Engineer: The target is lipoprotein LppV from Rhodococcus.

Target sequence: MTDNPYNGTAADIAAAEGRMRQWSPLEDAEATVASVAHQIADAAATIVPTLRWVSAGDRTQGSCSVPFASTAGMSVFLPDMYSTSPIPDAEWPAVLRAARDIATAHGFAHIEVRADRPGDHNVRLHSGDGNEIRLGTARAALVSGRTGCRYLRADFGNSTE

Starting minibinder: DFDIDLDDIDSGRPRDREAAERVIEIVRENPEELDRETRREIIRIVARDISNPGARRELLHEIAIERVRRQGGDGGYEFFREELRRFR

Modelled complex:
Amino acid sequence: MTDNPYNGTAADIAAAEGRMRQWSPLEDAEATVASVAHQIADAAATIVPTLRWVSAGDRTQGSCSVPFASTAGMSVFLPDMYSTSPIPDAEWPAVLRAARDIATAHGFAHIEVRADRPGDHNVRLHSGDGNEIRLGTARAALVSGRTGCRYLRADFGNSTE
Amino acid sequence: DFDIDLDDIDSGRPRDREAAERVIEIVRENPEELDRETRREIIRIVARDISNPGARRELLHEIAIERVRRQGGDGGYEFFREELRRFR
Repeated sequence: MTDNPYNGTAADIAAAEGRMRQWSPLEDAEATVASVAHQIADAAATIVPTLRWVSAGDRTQGSCSVPFASTAGMSVFLPDMYSTSPIPDAEWPAVLRAARDIATAHGFAHIEVRADRPGDHNVRLHSGDGNEIRLGTARAALVSGRTGCRYLRADFGNSTE
Repeated sequence: DFDIDLDDIDSGRPRDREAAERVIEIVRENPEELDRETRREIIRIVARDISNPGARRELLHEIAIERVRRQGGDGGYEFFREELRRFR
């Protein structure tokens, strides 16, 4: 019999559920991620006055990927913000510094640098509990926010465990 | 040039990872625009070969945000918008 970890054993599911019970509800995570994303976009626009943030895409709420795939957890992808006028290389360090200060103040202290070259910058700022902000620029500048996998508030408390 | 993180898309199945890689390659081969037939092919691969709904949503969103950043506009959001709702 081949163990298939992709479908999650009962133990895997219980561990994922245990992690989510330690995190805030989805509603709180969404509010925090939205607030941080908007503050970063606003700070960037102050530093780079040519930025014109517009909203793109819809808020989606849906089931989670591995390791939370078999749980009742949900994640929210917020509407993205983009600007067809990008963040110039000259201002990128200042924008990134401001974004990191804002993110760190809200617990998003981890950074993954995905691209860092002339005309092409892209970072992920995250909290270690799955909440994240994407900040980047190439032909357009982008701020994107997602929650980690969380229980809805209504699903908290005395679940069936 | 498209910088898509497969770690966020990993459903834990090799076939699902292979399917995601194939989709990303199609996107890289079409850097300016995804015509209707190419978009249908992407959705077919995603719907057929990626079993986890959350992974489907993550992949399509990663593609959308990377295309915005690389292309300079909202190209692809209209197309991916309906499909992102589908894979909630």

Analyst: All structures and outcomes here are computed predictions, and none has been confirmed by experiment.

Engineer: What does Arg13Gln + Asn52Tyr do for the binder?

Analyst: The score is about the same, so the starting design remains the baseline. Position 13 rests against target Tyr6 either way. Where Asn52 only grazes the surface, Tyr52 hydrogen-bonds to target Asn7 and the Tyr6 backbone and lies against Val66 and Ala69, without a net benefit.

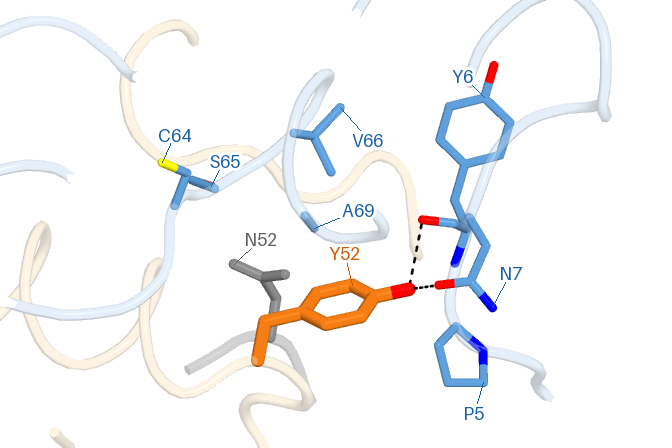
Asn52Tyr near target Tyr6, Asn7, Val66 and Ala69, with the old side chain gray, the new one orange and target residues blue. Throughout, dashed lines are the polar contacts of just the one model drawn; the discussion ignores those that don't recur across predictions.

Engineer: What about Asp3Gln + Arg88Ile?

Analyst: The calculation has no clear preference, and the baseline stays. Gln3 gives up the salt bridge to target Arg114, but binder Asp8 picks one up, perhaps compensating. Ile88 trades backbone hydrogen bonds with target Ser63 for contact with Thr60.

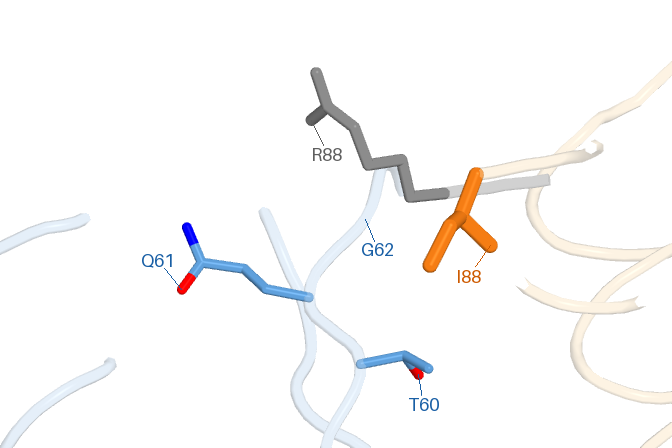
Arg88Ile beside target Thr60, Gln61 and Gly62.

Engineer: And Leu84Met + Arg85Lys, in helix 4?

Analyst: This candidate is a better predicted binder and becomes the baseline. Leu84 hardly reaches target Thr60, whereas Met84 settles against target Phe77, plausibly because its flexible, nonpolar side chain suits the ring. Lys85 keeps the salt bridge to target Asp58 and adds close contact with it. Binder His61 also gains a hydrogen bond to target Ser144. Neither replacement can take the credit alone.

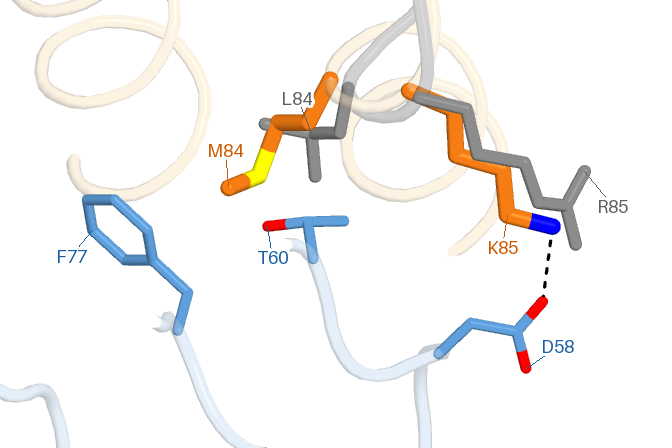
Leu84Met + Arg85Lys with target Asp58, Thr60 and Phe77.

Engineer: How does Arg13Pro + Ala55Gly fare?

Analyst: It is disfavored by the calculation and set aside. Position 13 still meets target Tyr6, and position 55 still skims target Ser65. However, the binder shifts, and its His61 loses a hydrogen bond to target Asp80. Proline may constrain the loop, or glycine may loosen helix 3.

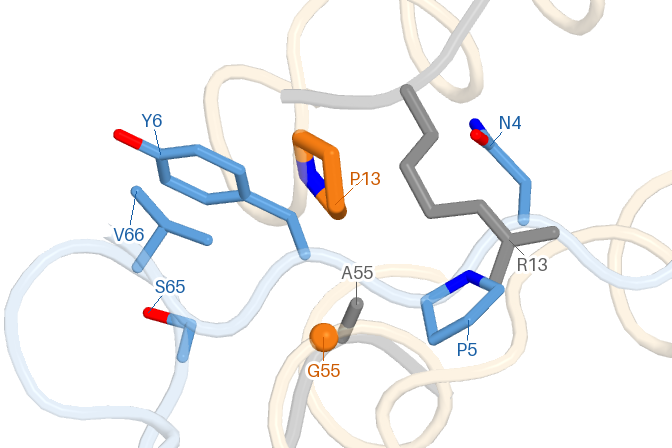
Arg13Pro + Ala55Gly near target Tyr6 and Ser65.

Engineer: What happens with the loop replacements Asp10Asn + Gly12Asp?

Analyst: The pair is superior by the score and joins the baseline. Both old residues only brush target Val66. Now Asn10 forms a backbone-to-backbone hydrogen bond with it, and Asp12 rests against it. Binder Glu62 also gains a salt bridge to target Arg146. The loop seems better seated, though the two contributions cannot be separated.

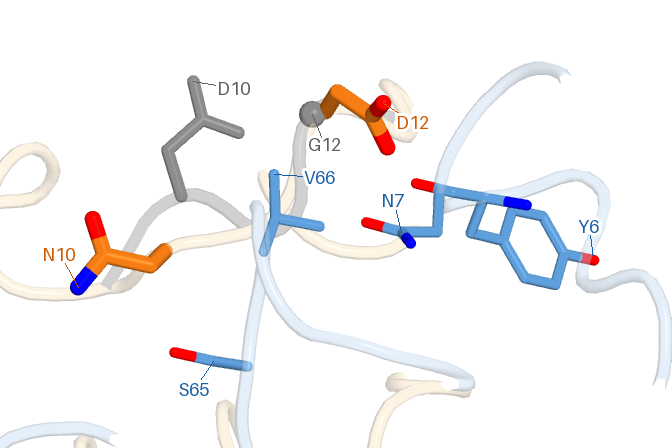
Asp10Asn + Gly12Asp with target Tyr6, Asn7, Ser65 and Val66.

Engineer: What about Tyr77Arg + Arg88Tyr?

Analyst: That gives a poorer predicted binder, which is dropped. In helix 4, Tyr77 lies against target Ala56, Gly57 and Asp80, hydrogen-bonding to Asp80 and the Ala56 backbone. Arg77 offers only a salt bridge to Asp80. Tyr88 loses the bonds to target Ser63, but Ile88 does too at no evident cost, so I suspect the missing ring at 77.

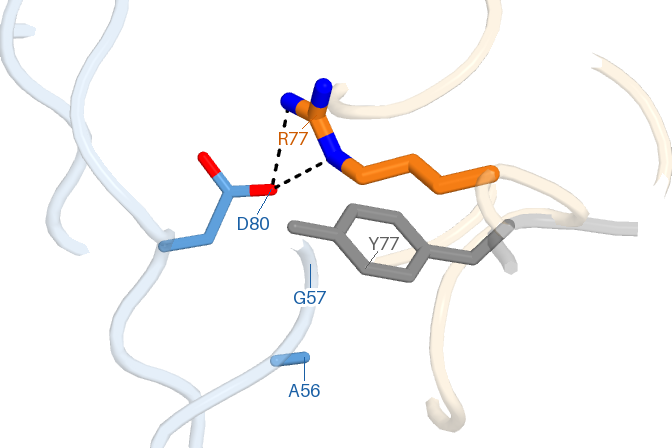
Tyr77Arg beside target Ala56, Gly57 and Asp80.

Engineer: And Arg13Asp + Glu62Gln?

Analyst: It scores level with the baseline and is not adopted. Asp13 reaches target Tyr6, where Arg13 now has no stable partner. In helix 3, Gln62 forfeits salt bridges to target Arg134 and Arg146. Binder Asp8 and Glu58 take these over, which may explain the tolerance.

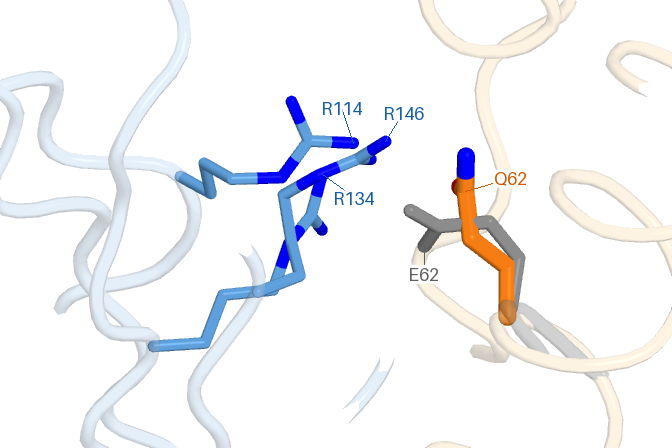
Glu62Gln with target Arg114, Arg134 and Arg146.

Engineer: What comes of Pro53Gly + Ala55Ser, in helix 3?

Analyst: The calculation strongly disfavors it, so the baseline stands. Position 53 has little target contact either way, and Ser55 sits more closely against target Ser65 than alanine does. Yet the binder repositions, and its Asp3 loses target Arg114 and Asn122. Local contacts do not explain so large a drop, but proline and alanine may help shape this end of the helix.

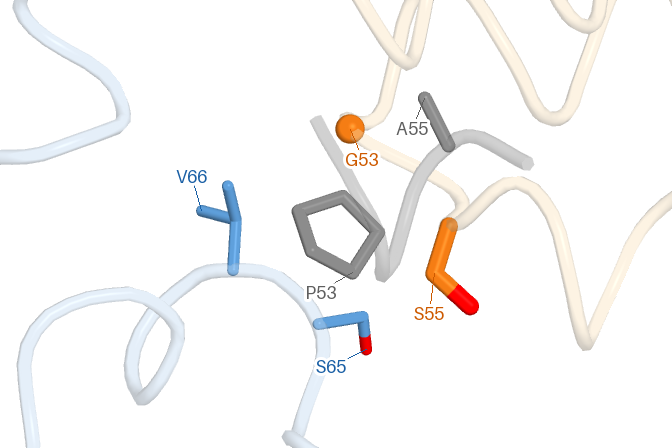
Pro53Gly + Ala55Ser near target Ser65 and Val66, with the old binder overlaid on the new pose.

Engineer: How about Arg57Phe + Gln71Met, in the same helix?

Analyst: The score hardly moves, and neither is kept. Phe57 preserves arginine's contact with target Gly62 and Phe77 and adds Thr60, but cannot make its hydrogen bond to the target Ser63 backbone. Position 71 remains at the fringe of target Arg139.

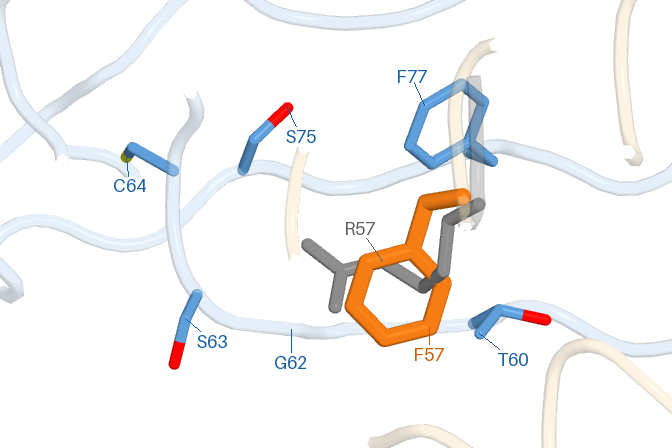
Arg57Phe among target Thr60, Gly62, Ser63 and Phe77.

Engineer: What does Arg13Pro + Arg69Thr do?

Analyst: It is a far poorer predicted binder and is discarded. From helix 3, Arg69 forms a salt bridge with target Asp120, hydrogen-bonds to the His121 and Thr137 backbones, and lies along Asn122 and Gly136 through Ala138. Thr69 retains only the backbone bonds to target Arg139 and Ala140, while touching Leu142. It appears too short for this site, although Pro13, which gains contact with target Tyr6, may share the blame.

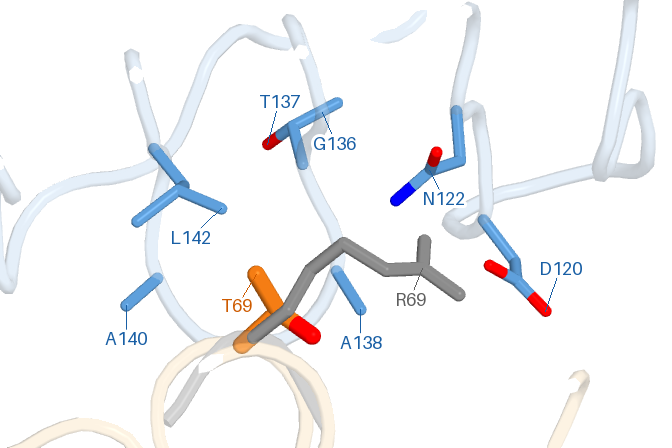
Arg69Thr with target Asp120, Asn122, Thr137 and Leu142.

Engineer: And Arg57Ala + Gly72Ala?

Analyst: This is roughly a tie, leaving the baseline in place. Ala57 still touches target Phe77 but lets go of Gly62 and Ser63. In the binder's loop, Ala72 loses glycine's faint contacts. Together with the phenylalanine result, this suggests that position 57 does not need arginine.

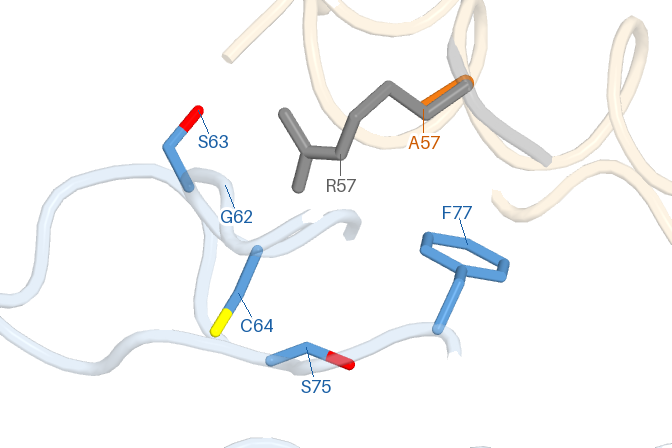
Arg57Ala near target Gly62, Ser63 and Phe77.

Engineer: What is the effect of Asp8Glu + Arg81Ile?

Analyst: The candidate is inferior by the score and is not kept. In helix 4, Arg81 pairs with target Asp80 and hydrogen-bonds to the backbones of Asp58, Phe77 and Leu78. Nonpolar Ile81 can do neither, keeping only contact with target Gly57. Glu8 keeps the bridge to target Arg114 and adds Arg124 and Arg134, but approaches the like charges of target Glu112 and Glu132. Either replacement could be costly.

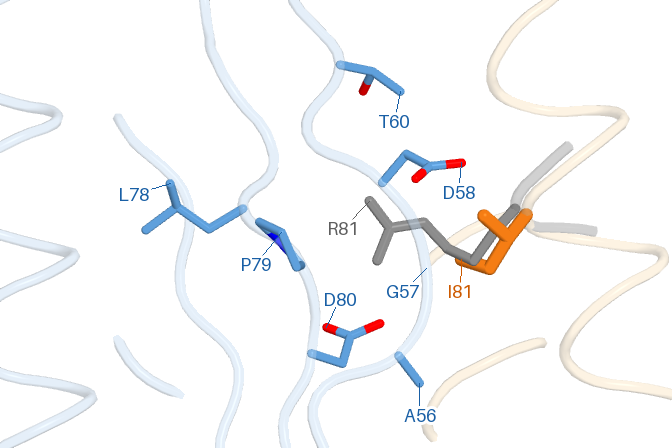
Arg81Ile beside target Gly57, Asp58, Leu78 and Asp80.

Engineer: How does Arg69Phe + Lys85Arg compare?

Analyst: It is disfavored by the calculation, so the baseline holds. Phe69 covers much the same surface as arginine, but lacks the salt bridge to target Asp120 and the bonds to the His121 and Thr137 backbones. Bulk alone seems insufficient. Arg85 also loses lysine's salt bridge to target Asp58, which clouds the attribution.

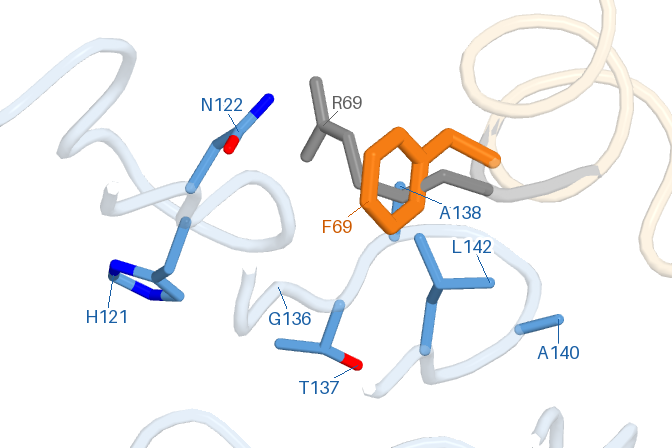
Arg69Phe among target His121, Asn122, Thr137 and Leu142.

Engineer: What about Arg13Val + Arg88Lys?

Analyst: Predicted binding is essentially unchanged, as is the baseline. Val13 merely grazes target Tyr6, replacing an arginine with no lasting contact. Lys88 keeps the hydrogen bonds to target Ser63, understandably, since they come from the binder's backbone.

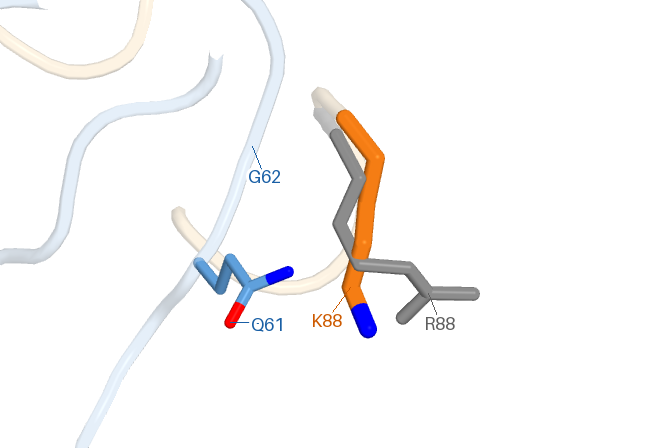
Arg88Lys beside target Gln61 and Gly62.

Engineer: And Glu62Asp + Arg70His, in helix 3?

Analyst: By the score it is inferior, and it is left behind. Asp62 preserves the salt bridges to target Arg134 and Arg146. His70 touches target Ala138 but loses arginine's bridge to Asp120. That loss is the likelier cause, as histidine is shorter and mostly uncharged.

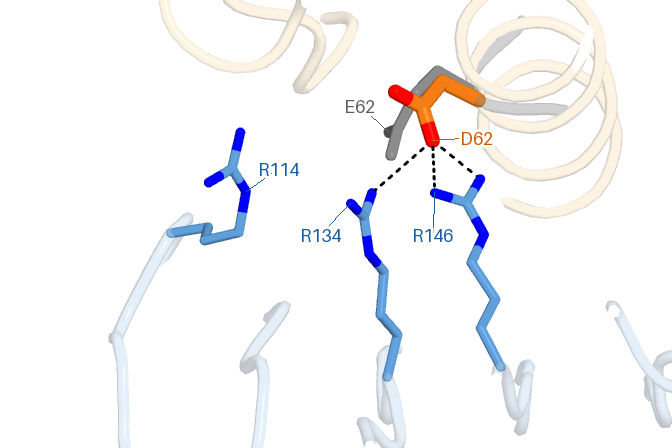
Glu62Asp with target Arg114, Arg134 and Arg146.

Engineer: What happens with Ser11Trp + Asp12Leu?

Analyst: The calculation rates it about equal, so neither is carried forward. Ser11 scarcely meets target Val66, and Trp11 finds no stable partner. Leu12 keeps contact with target Val66 and adds Tyr6, while binder Asn10 now bonds to the Val66 backbone through its side chain. The extra hydrophobic bulk brings no evident gain.

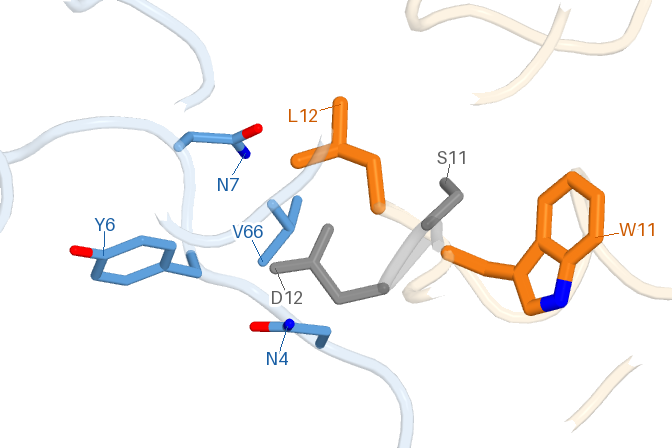
Ser11Trp + Asp12Leu near target Tyr6 and Val66.

Engineer: How about Ile65Lys + Arg69Gln?

Analyst: The result is a poorer predicted binder, and the baseline stays. Like isoleucine, Lys65 touches target Leu142, but it brings a positive charge near target Arg134. Gln69 hydrogen-bonds to target Asn122 and the Thr137 backbone, yet loses Asp120 and His121. Both repulsion and the missing salt bridge could contribute.

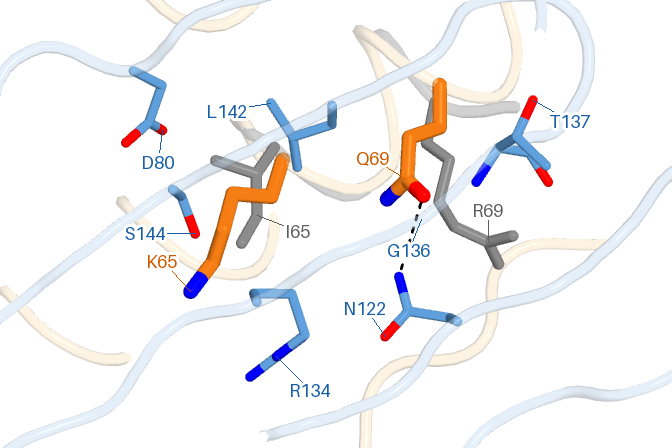
Ile65Lys + Arg69Gln with target Asn122, Arg134, Thr137 and Leu142.

Engineer: What does Asn10Gln + Glu78Asp do?

Analyst: The calculation disfavors it, and it is not retained. Gln10 rests on target Val66 without asparagine's backbone hydrogen bond. Asp78 loses glutamate's slight contact with target Ala56 and Gly57, and neighboring binder Tyr77 loses its bond to the Ala56 backbone. Either site might account for the decline.

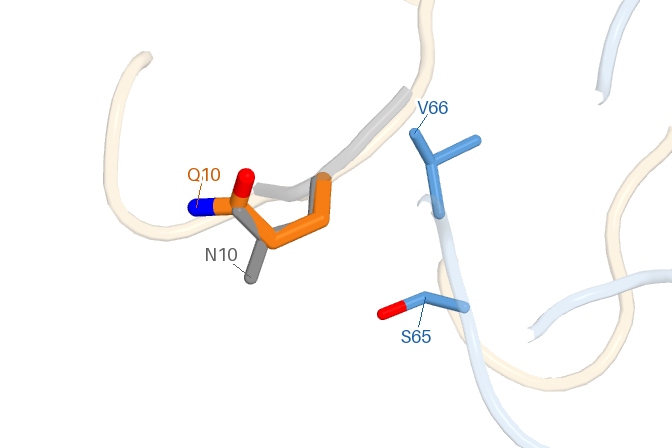
Asn10Gln beside target Ser65 and Val66.

Engineer: Which design is best overall?

Analyst: The one carrying Asp10Asn + Gly12Asp + Leu84Met + Arg85Lys. It is a far better predicted binder than the start, with a confidently modelled interface.

Its sequence: DFDIDLDDINSDRPRDREAAERVIEIVRENPEELDRETRREIIRIVARDISNPGARRELLHEIAIERVRRQGGDGGYEFFREEMKRFR

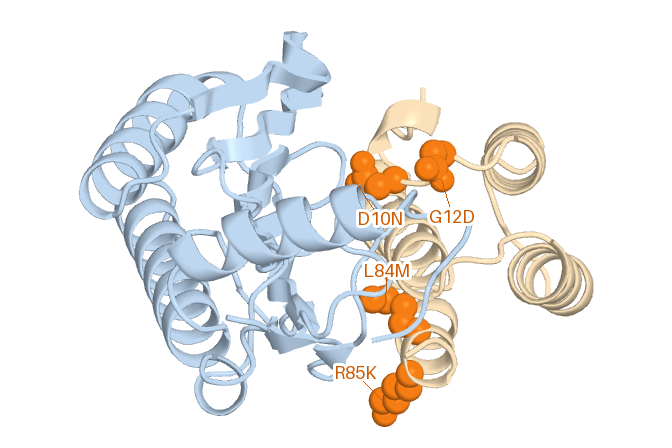
The whole final complex, with the target pale blue, the binder pale orange and side chains that differ from the start as orange spheres.

Engineer: So what does this target want from a binder?

Analyst: Since the replacements come in pairs, preferences at single positions are inferences. In helix 3, the predictions most consistently favor Arg69, long and positive enough to reach target Asp120 and nearby backbone groups. Candidates with threonine, phenylalanine or glutamine there all fall behind. The favored design also has Arg70 paired with target Asp120, nonpolar Ile65 on target Leu142, and His61 hydrogen-bonded to target Asp80 and Ser144.

In helix 4, the predictions favor the ring and hydroxyl of Tyr77 and the charged hydrogen-bond donor Arg81 around target Asp80, along with the pairing of Met84 on target Phe77 and Lys85 at target Asp58. In the early loop, they favor Asn10 bonded to target Val66, with aspartate or leucine at 12.

Binder positions 57 and 88 tolerate varied side chains, and Glu62 can lose its charge, apparently when other acidic residues take over. The predictions argue against positive charge at 65, against stripping the polar contacts from 69, 70, 77 or 81, and against disturbing Pro53 and Ala55, even though those two hardly touch the target.